# Nanobody edits against an MmcQ/YjbR family protein

The target was a bacterial DNA-binding protein of the MmcQ/YjbR family.

Target sequence: MDGDQVRNWLRGQPGASETTPFGPDALVYKVGGKMFAVTPLDGSTVTLKCDPGWASVLRAQHSQITPGYHTNKRHWNTVRIDAALPSDLVLEMLEHSYTLVVDSLSRPARSRLRSSS

Starting nanobody, numbered sequentially: QVQLQESGGGLVQAGGSLRLSCAASGSISSFDSMDWDRQAPGKQRELVATIRSDGITYYADSVKGRFTISRDNAKNTVYLQMNSLKPEDTAVYYCNALRATSEDTWTTYWGQGTQVTVSS

Co-folded model of the target and the binder:
């Protein structure tokens, strides 16, 4: 996957919003008011929420996966998109982040996402 | 309110060494991680090294084997030992620290930066 494909996927998620709260250099994706992804405008990386156990495994297996840039490094990874990671792994990490954040929402907020789809 | 102050930057010949220091106004044992970033002119800021509260470290590929991050909790200071310096290492180096209150909520603290210039 390239940076445009990642951004298109992120925009396409139910209830996803895209903002630039840190100025023009980074795009922040939120669902239910919680961040689930951050990417620079050039699409070179994406920072994603991850189960801490899997985050440790991913970092050990792939030099392209590093501790989350300026985030809680126990729970967030930064993924290099211009590297030769398998597209299905990148998709799995994208889906994992979105699911973790949605599962952390209040019951009313989750219900609003399902009813609007 | 924690303040971070970098020091130890300067002009050095290629192949030389510098040690950067990041002194905190409070205890660094309360931070979940501390990072060194750098920004070269006209480039995006990049992560150089990180140290977690559990001692786990990370280094960018461009500095692996040359740079070492460490901390001294008694002095509330984080260090970046930079060896075998190259002109490409020329940048403003920033210290930052992160205190997590949850997996999704954290506060970051930033230093002002220290200039490192590596001449050929």
């Amino acid at each position: 996957m390239d940076g445009d494909q990642v951004r298109n996927w992120l925009r396409g998620q139910p209830g996803a919003s895209e903002t630039t709260p840190f100025g023009p250099d980074a795009l922040v994706y939120k669902v239910g008011g919680k961040m689930f992804a951050v990417t620079p405008l050039d699409g070179s990386t994406v920072t994603l929420k991850c189960d801490p156990g899997w985050a440790s495994v991913l970092r050990a297996q792939h030099s392209q996966i590093t501790p989350g840039y300026h985030t809680n490094k126990r729970h967030w990874n930064t993924v290099r998109i211009d590297a030769a990671l398998p597209s299905d792994l990148v998709l799995e990490m994208l889906e994992h982040s979105y699911t973790l954040v949605v599962d952390s929402l209040s019951r009313p907020a989750r219900s609003r996402l399902r009813s609007s789809s | 309110q924690v303040q971070l102050q970098e020091s130890g930057g300067g002009l050095v010949q290629a192949g030389g060494s510098l040690r950067l220091s990041c002194a905190a106004s409070g205890s660094i044992s309360s931070f979940d991680s501390m990072d060194w970033d750098r920004q070269a002119p006209g480039k995006q800021r990049e992560l150089v090294a990180t140290i977690r509260s559990d001692g786990i470290t990370y280094y960018a590929d461009s500095v692996k084997g040359r740079f070492t991050i460490s901390r001294d909790n008694a002095k509330n200071t984080v260090y970046l030992q930079m060896n075998s310096l190259k002109p490409e290492d020329t940048a403003v180096y920033y210290c930052n620290a992160l205190r997590a209150t949850s997996e999704d909520t954290w506060t970051t603290y930033w230093g002002q930066g220290t200039q490192v210039t590596v001449s050929s």

All structures and binding outcomes described here were predicted by computation, and none was measured.

## CDR2 and the CDR3 loop

The first mutant, T to G at position 50, paralleled the baseline (the best design so far) in predicted binding. The binder's T50 had packed against target K73, whereas glycine made no steady contact. Binder residues S33, R52 and Y58 now packed against that lysine, perhaps compensating, although Y58 left target T66. The edit was not kept.

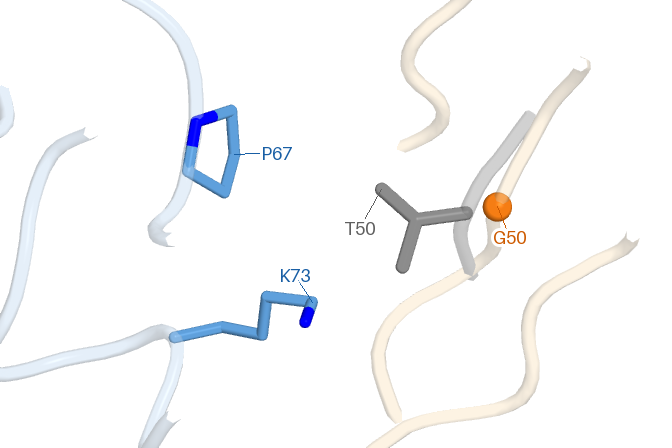
T to G at position 50 near target P67 and K73, with the old side chain in gray, the new in orange and target residues in blue. Each close-up shows one of several predicted models, with close polar atoms joined by dashes; the text counts only contacts that most of the models share.

With T to F at position 101, predicted affinity rose, and this mutant became the baseline. Neither side chain at this CDR3 position touched the target consistently, so the contacts did not explain the gain.

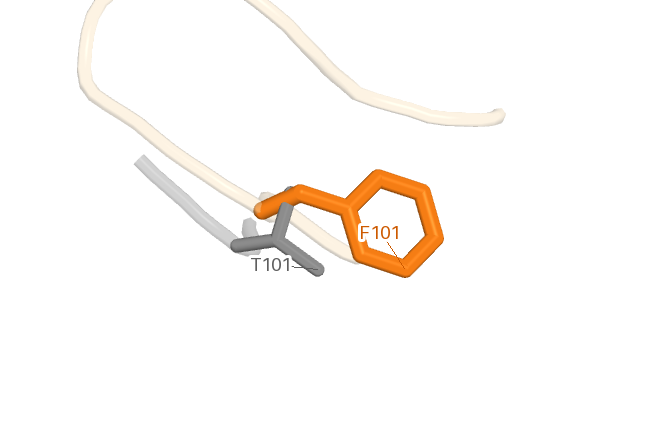
T to F at position 101, with no target residue close enough to draw.

The mutant with L to M at position 98 was predicted to grip the target less tightly and was set aside. Leucine had rested on target T71, and methionine reached N72 as well. The longer, more flexible chain may have fitted less well despite its wider reach.

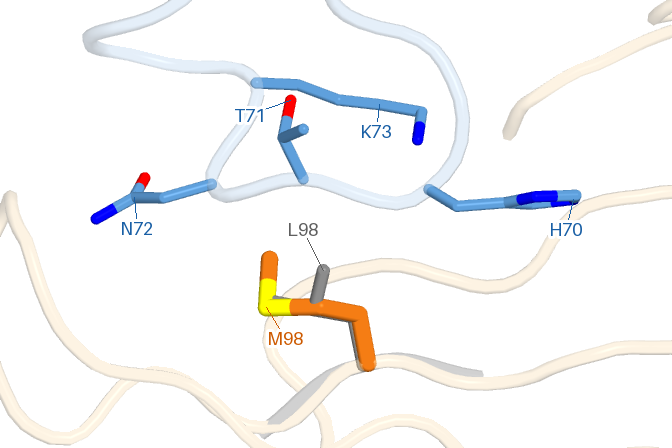
L to M at position 98, beside target H70, T71, N72 and K73.

The mutant carrying A to T at position 100 fell far short of the baseline in predicted binding. Alanine had only grazed target N72, while threonine packed against it. Elsewhere, binder S33 gained contact with target K73 and binder Y58 lost T66. A branched side chain may have crowded the loop against N72.

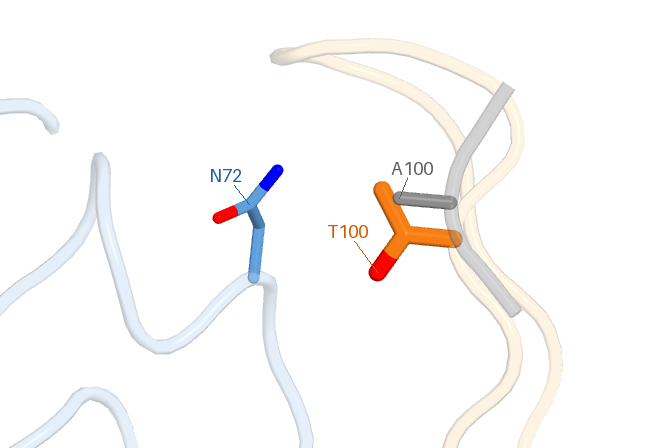
A to T at position 100, beside target N72.

For L to E at position 98, computed affinity fell. Glutamate exchanged the leucine's contact with target T71 for packing on H70 and a salt bridge to K73. The charge pair apparently did not repay the loss of a compact, nonpolar side chain.

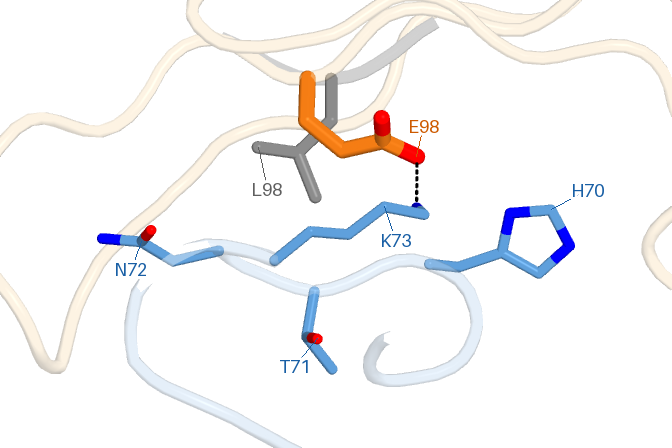
L to E at position 98, with target residues H70 to K73.

With W to M at position 106, the modelled grip was far weaker. The tryptophan had packed against target M35, T71, N72 and W76 and hydrogen-bonded to the backbone of H70. Methionine offers neither a broad ring nor a side-chain hydrogen-bond donor, and the mutant could not be placed reliably on the target.

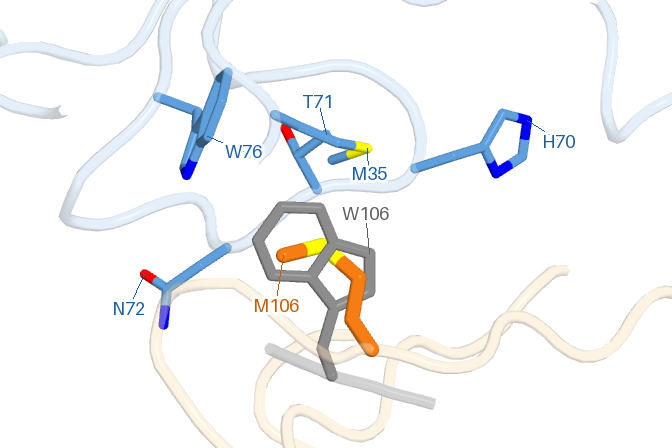
W to M at position 106, among target M35, H70, T71, N72 and W76.

## CDR1 and CDR3 along target residues 70 to 76

The mutant with S to Y at position 33 underperformed the baseline in predicted binding. The CDR1 serine had only brushed target K73, whereas tyrosine packed on it and hydrogen-bonded to the backbone of R74. Binder R52 also ceased to lie near the like-charged target R59. These changes looked favorable and left the decline unexplained.

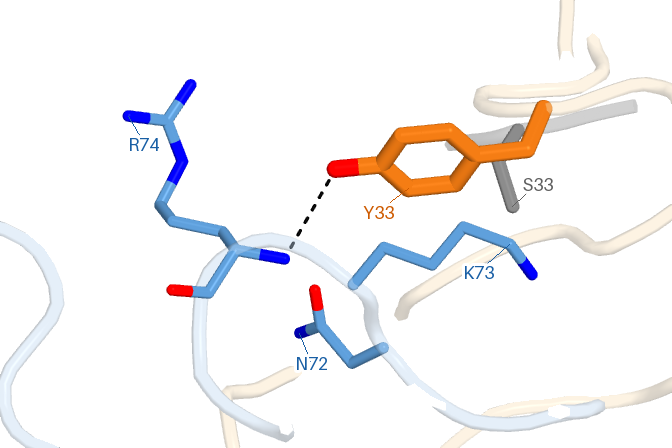
S to Y at position 33, near target N72, K73 and R74.

For L to Y at position 98, predicted affinity dropped sharply. No dependable pose emerged to show what replaced the leucine's contact with target T71. Since methionine and glutamate had also fared worse, the site seemed to prefer the shape of leucine, with an aromatic ring probably too bulky.

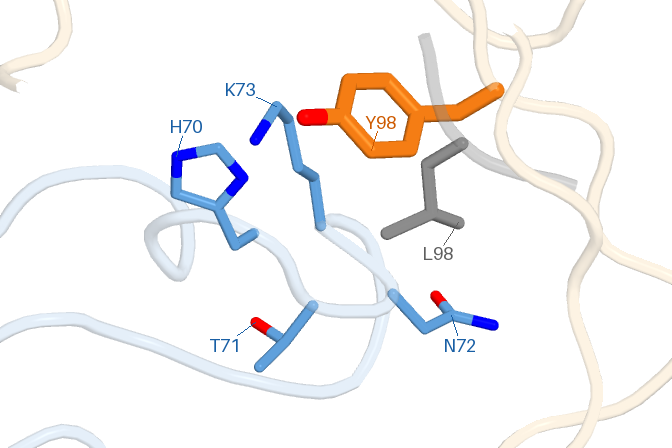
L to Y at position 98, alongside target H70, T71, N72 and K73.

The mutant with A to H at position 100 was expected to hold the target far less tightly. Its placement was uncertain, so no new contacts could be assigned. Together with the threonine result, this suggested little room where alanine approached target N72.

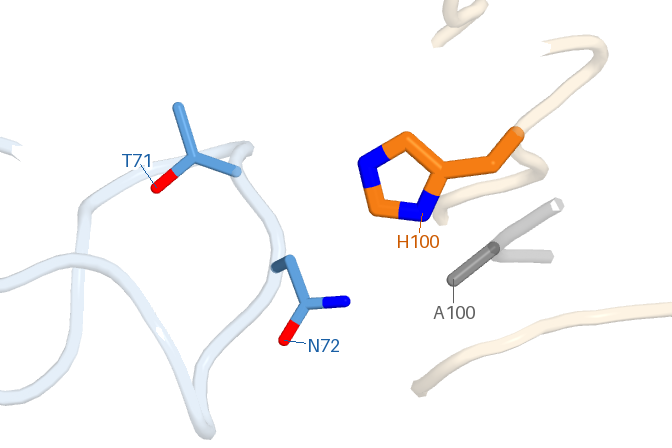
A to H at position 100, near target T71 and N72.

With T to K at position 108, predicted binding lagged far behind the baseline. Threonine had made only glancing contact with target H70, and the lysine mutant yielded no trustworthy pose. So light a contact hardly explained the loss, though added positive charge may have been unwelcome on a lysine-bearing target surface.

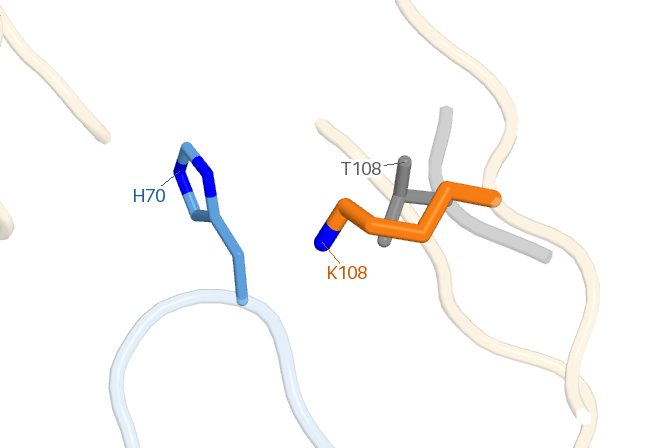
T to K at position 108, beside target H70.

For W to F at position 106, computed affinity fell steeply, again without a reliable pose. Phenylalanine is aromatic, but it is smaller than tryptophan and lacks the ring NH that can bond to the backbone of target H70. With methionine also disfavored, the site among M35, T71, N72 and W76 seemed to need the indole's size, its hydrogen bond, or both.

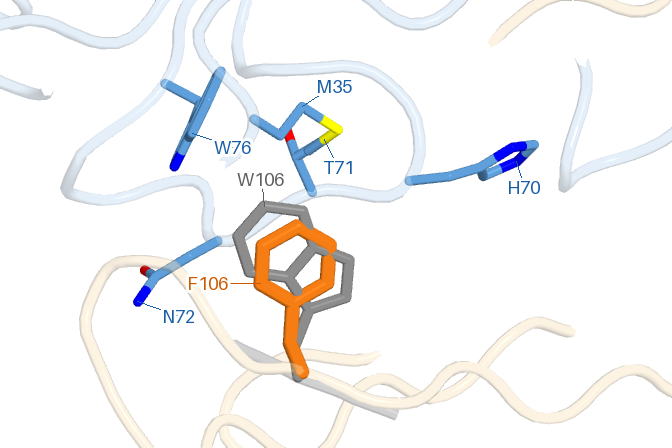
W to F at position 106, with target M35, H70, T71, N72 and W76.

The mutant with N to D at position 96 was predicted to grip about as tightly as the baseline and was not kept. Asparagine had scarcely reached target H70, while aspartate formed a hydrogen bond with it. The cost of stripping water from a charged group may have offset that bond.

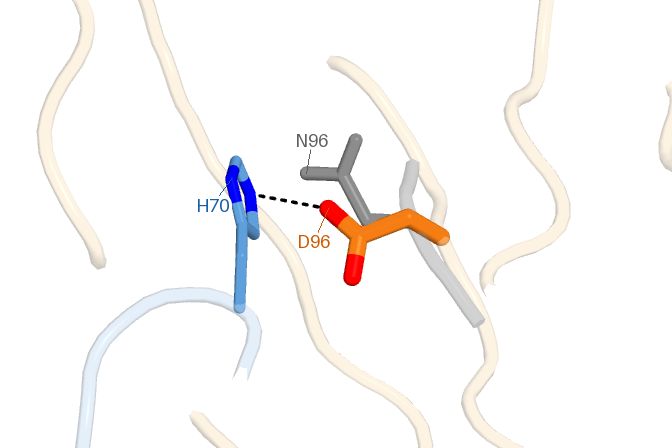
N to D at position 96, beside target H70.

The mutant with S to V at position 102 greatly underperformed the baseline in modelled binding, and its position on the target was uncertain. Serine had made a backbone hydrogen bond with target N72. Valine has the same backbone atoms, so its branched side chain may instead have disfavored the loop shape that presented them.

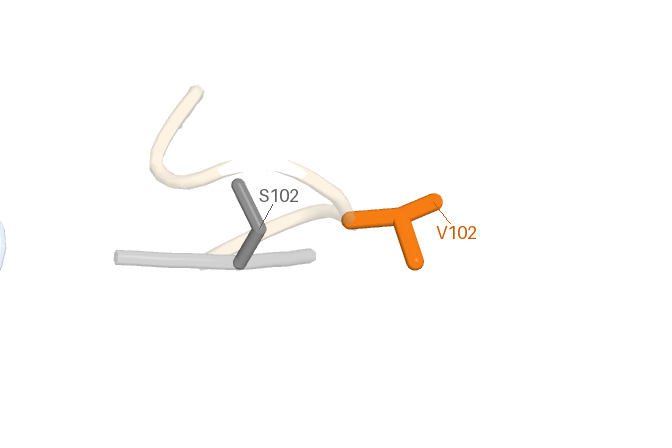
S to V at position 102, with the mutant laid onto the earlier design's pose and no target residue near enough to draw.

## CDR2 beside target P67

For T to W at position 50, predicted affinity fell. Tryptophan retained the packing on target K73 and extended it to P67. Because glycine had been tolerated here, the position appeared to gain little from packing and to accommodate bulk poorly.

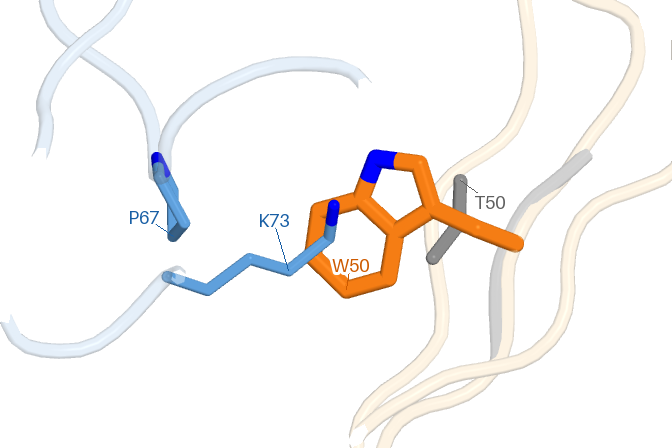
T to W at position 50 near target P67 and K73, with the old binder laid onto the new pose.

With Y to R at position 58, the predicted grip was far looser. Arginine still packed on target T66 and P67. Elsewhere, binder L98 gained packing on H70 and binder E103 a hydrogen bond to H75, while binder T50 lost K73 and binder R52 moved away from R74. An aromatic ring probably suited the proline better than a flexible cation did.

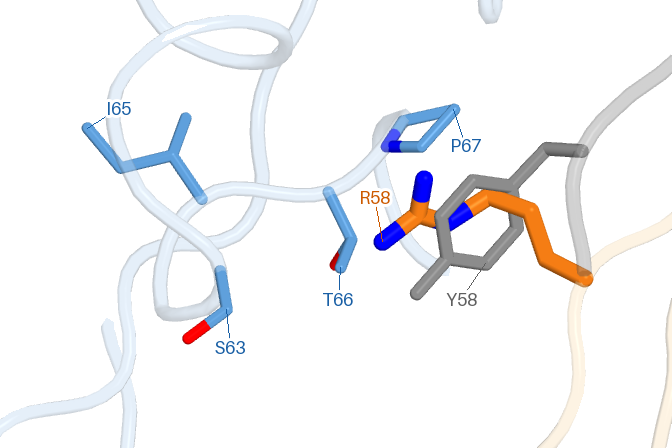
Y to R at position 58, near target S63, I65, T66 and P67.

The mutant with R to I at position 52 outperformed the baseline in predicted binding and replaced it, carrying F101 forward. Arginine had sat close to target R59 and R74, both also positive, whereas isoleucine packed on P67 and K73. In addition, binder S33 packed on K73, binder L98 reached H70, and framework D61 formed a salt bridge with target R80. Relief of repulsion and new nonpolar contact probably both contributed.

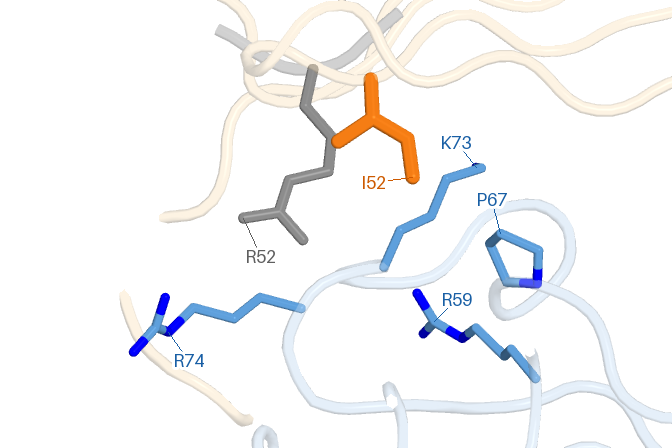
R to I at position 52, among target R59, P67, K73 and R74.

## The surface at target N72 and K73

When A to T at position 100 was made on this new baseline, predicted affinity fell, though less severely than before. Both alanine and threonine now packed on target N72, so the edit added no new partner, and binder T50 lost its contact with K73. This again suggested that alanine already filled the available space.

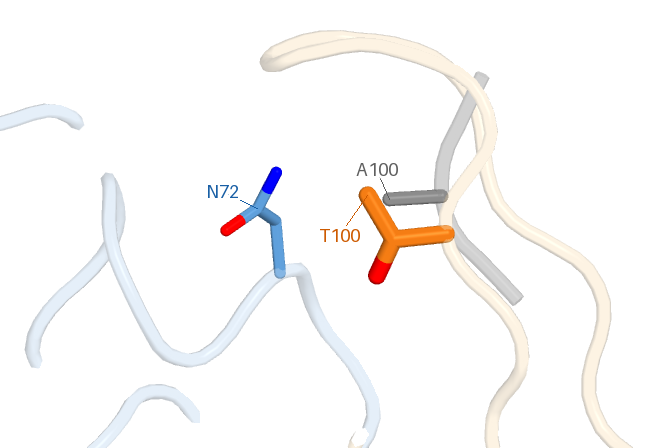
A to T at position 100, shown with target N72.

The mutant with D to F at position 35 was predicted to grip far less tightly and had no credible pose. The CDR1 aspartate had formed a salt bridge with target K73. Phenylalanine cannot make that pair, and either the lost charge or the added bulk could have been responsible.

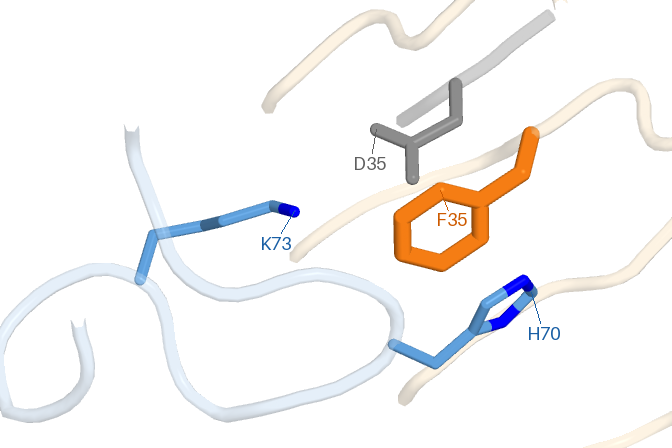
D to F at position 35, near target H70 and K73.

## The interface as a whole

The best design combined T to F at position 101 with R to I at position 52. It was predicted to bind far better than the starting nanobody, with moderate confidence in the modelled interface.

Final sequence: QVQLQESGGGLVQAGGSLRLSCAASGSISSFDSMDWDRQAPGKQRELVATIISDGITYYADSVKGRFTISRDNAKNTVYLQMNSLKPEDTAVYYCNALRAFSEDTWTTYWGQGTQVTVSS

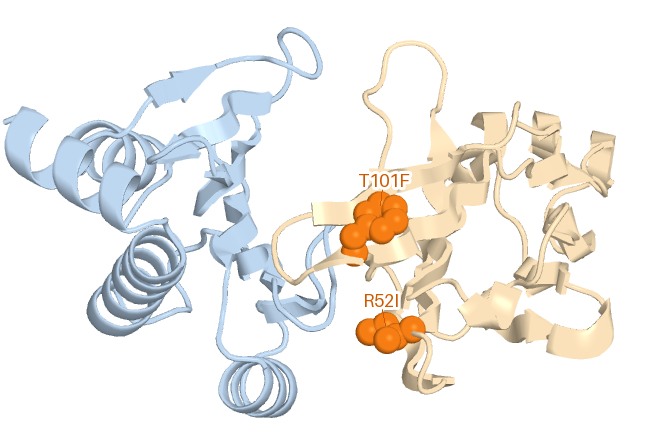
The final complex, with the target in pale blue, the binder in pale orange and the side chains that differ from the start as orange spheres.

The predictions favored a binder fitted closely around target residues 69 to 76. In CDR3, they called for tryptophan at 106 against M35, T71, N72 and W76, leucine at 98 against H70 and T71, and small residues at 100 and 102 beside N72. Threonine was preferred to lysine at 108, and phenylalanine to threonine at 101, for reasons the contacts left unclear. Outside CDR3, they favored aspartate at 35 to pair with target K73, a small residue at 33, little bulk at 50, and nonpolar isoleucine at 52 and aromatic tyrosine at 58 around target P67.

Other modelled contacts were never tested by an edit. Binder E103 and D104 paired with target K49, D104 with K34, and D61 with R80, while framework D37, L47 and W110 met the patch formed by target Y69 and H70.

Overall, the predictions favored keeping the acidic partners of this basic surface and avoiding positive charge at binder positions 52, 58 and 108. They also argued against replacing W106 or enlarging the small residues at the interface, since added contact alone often came with weaker predicted binding.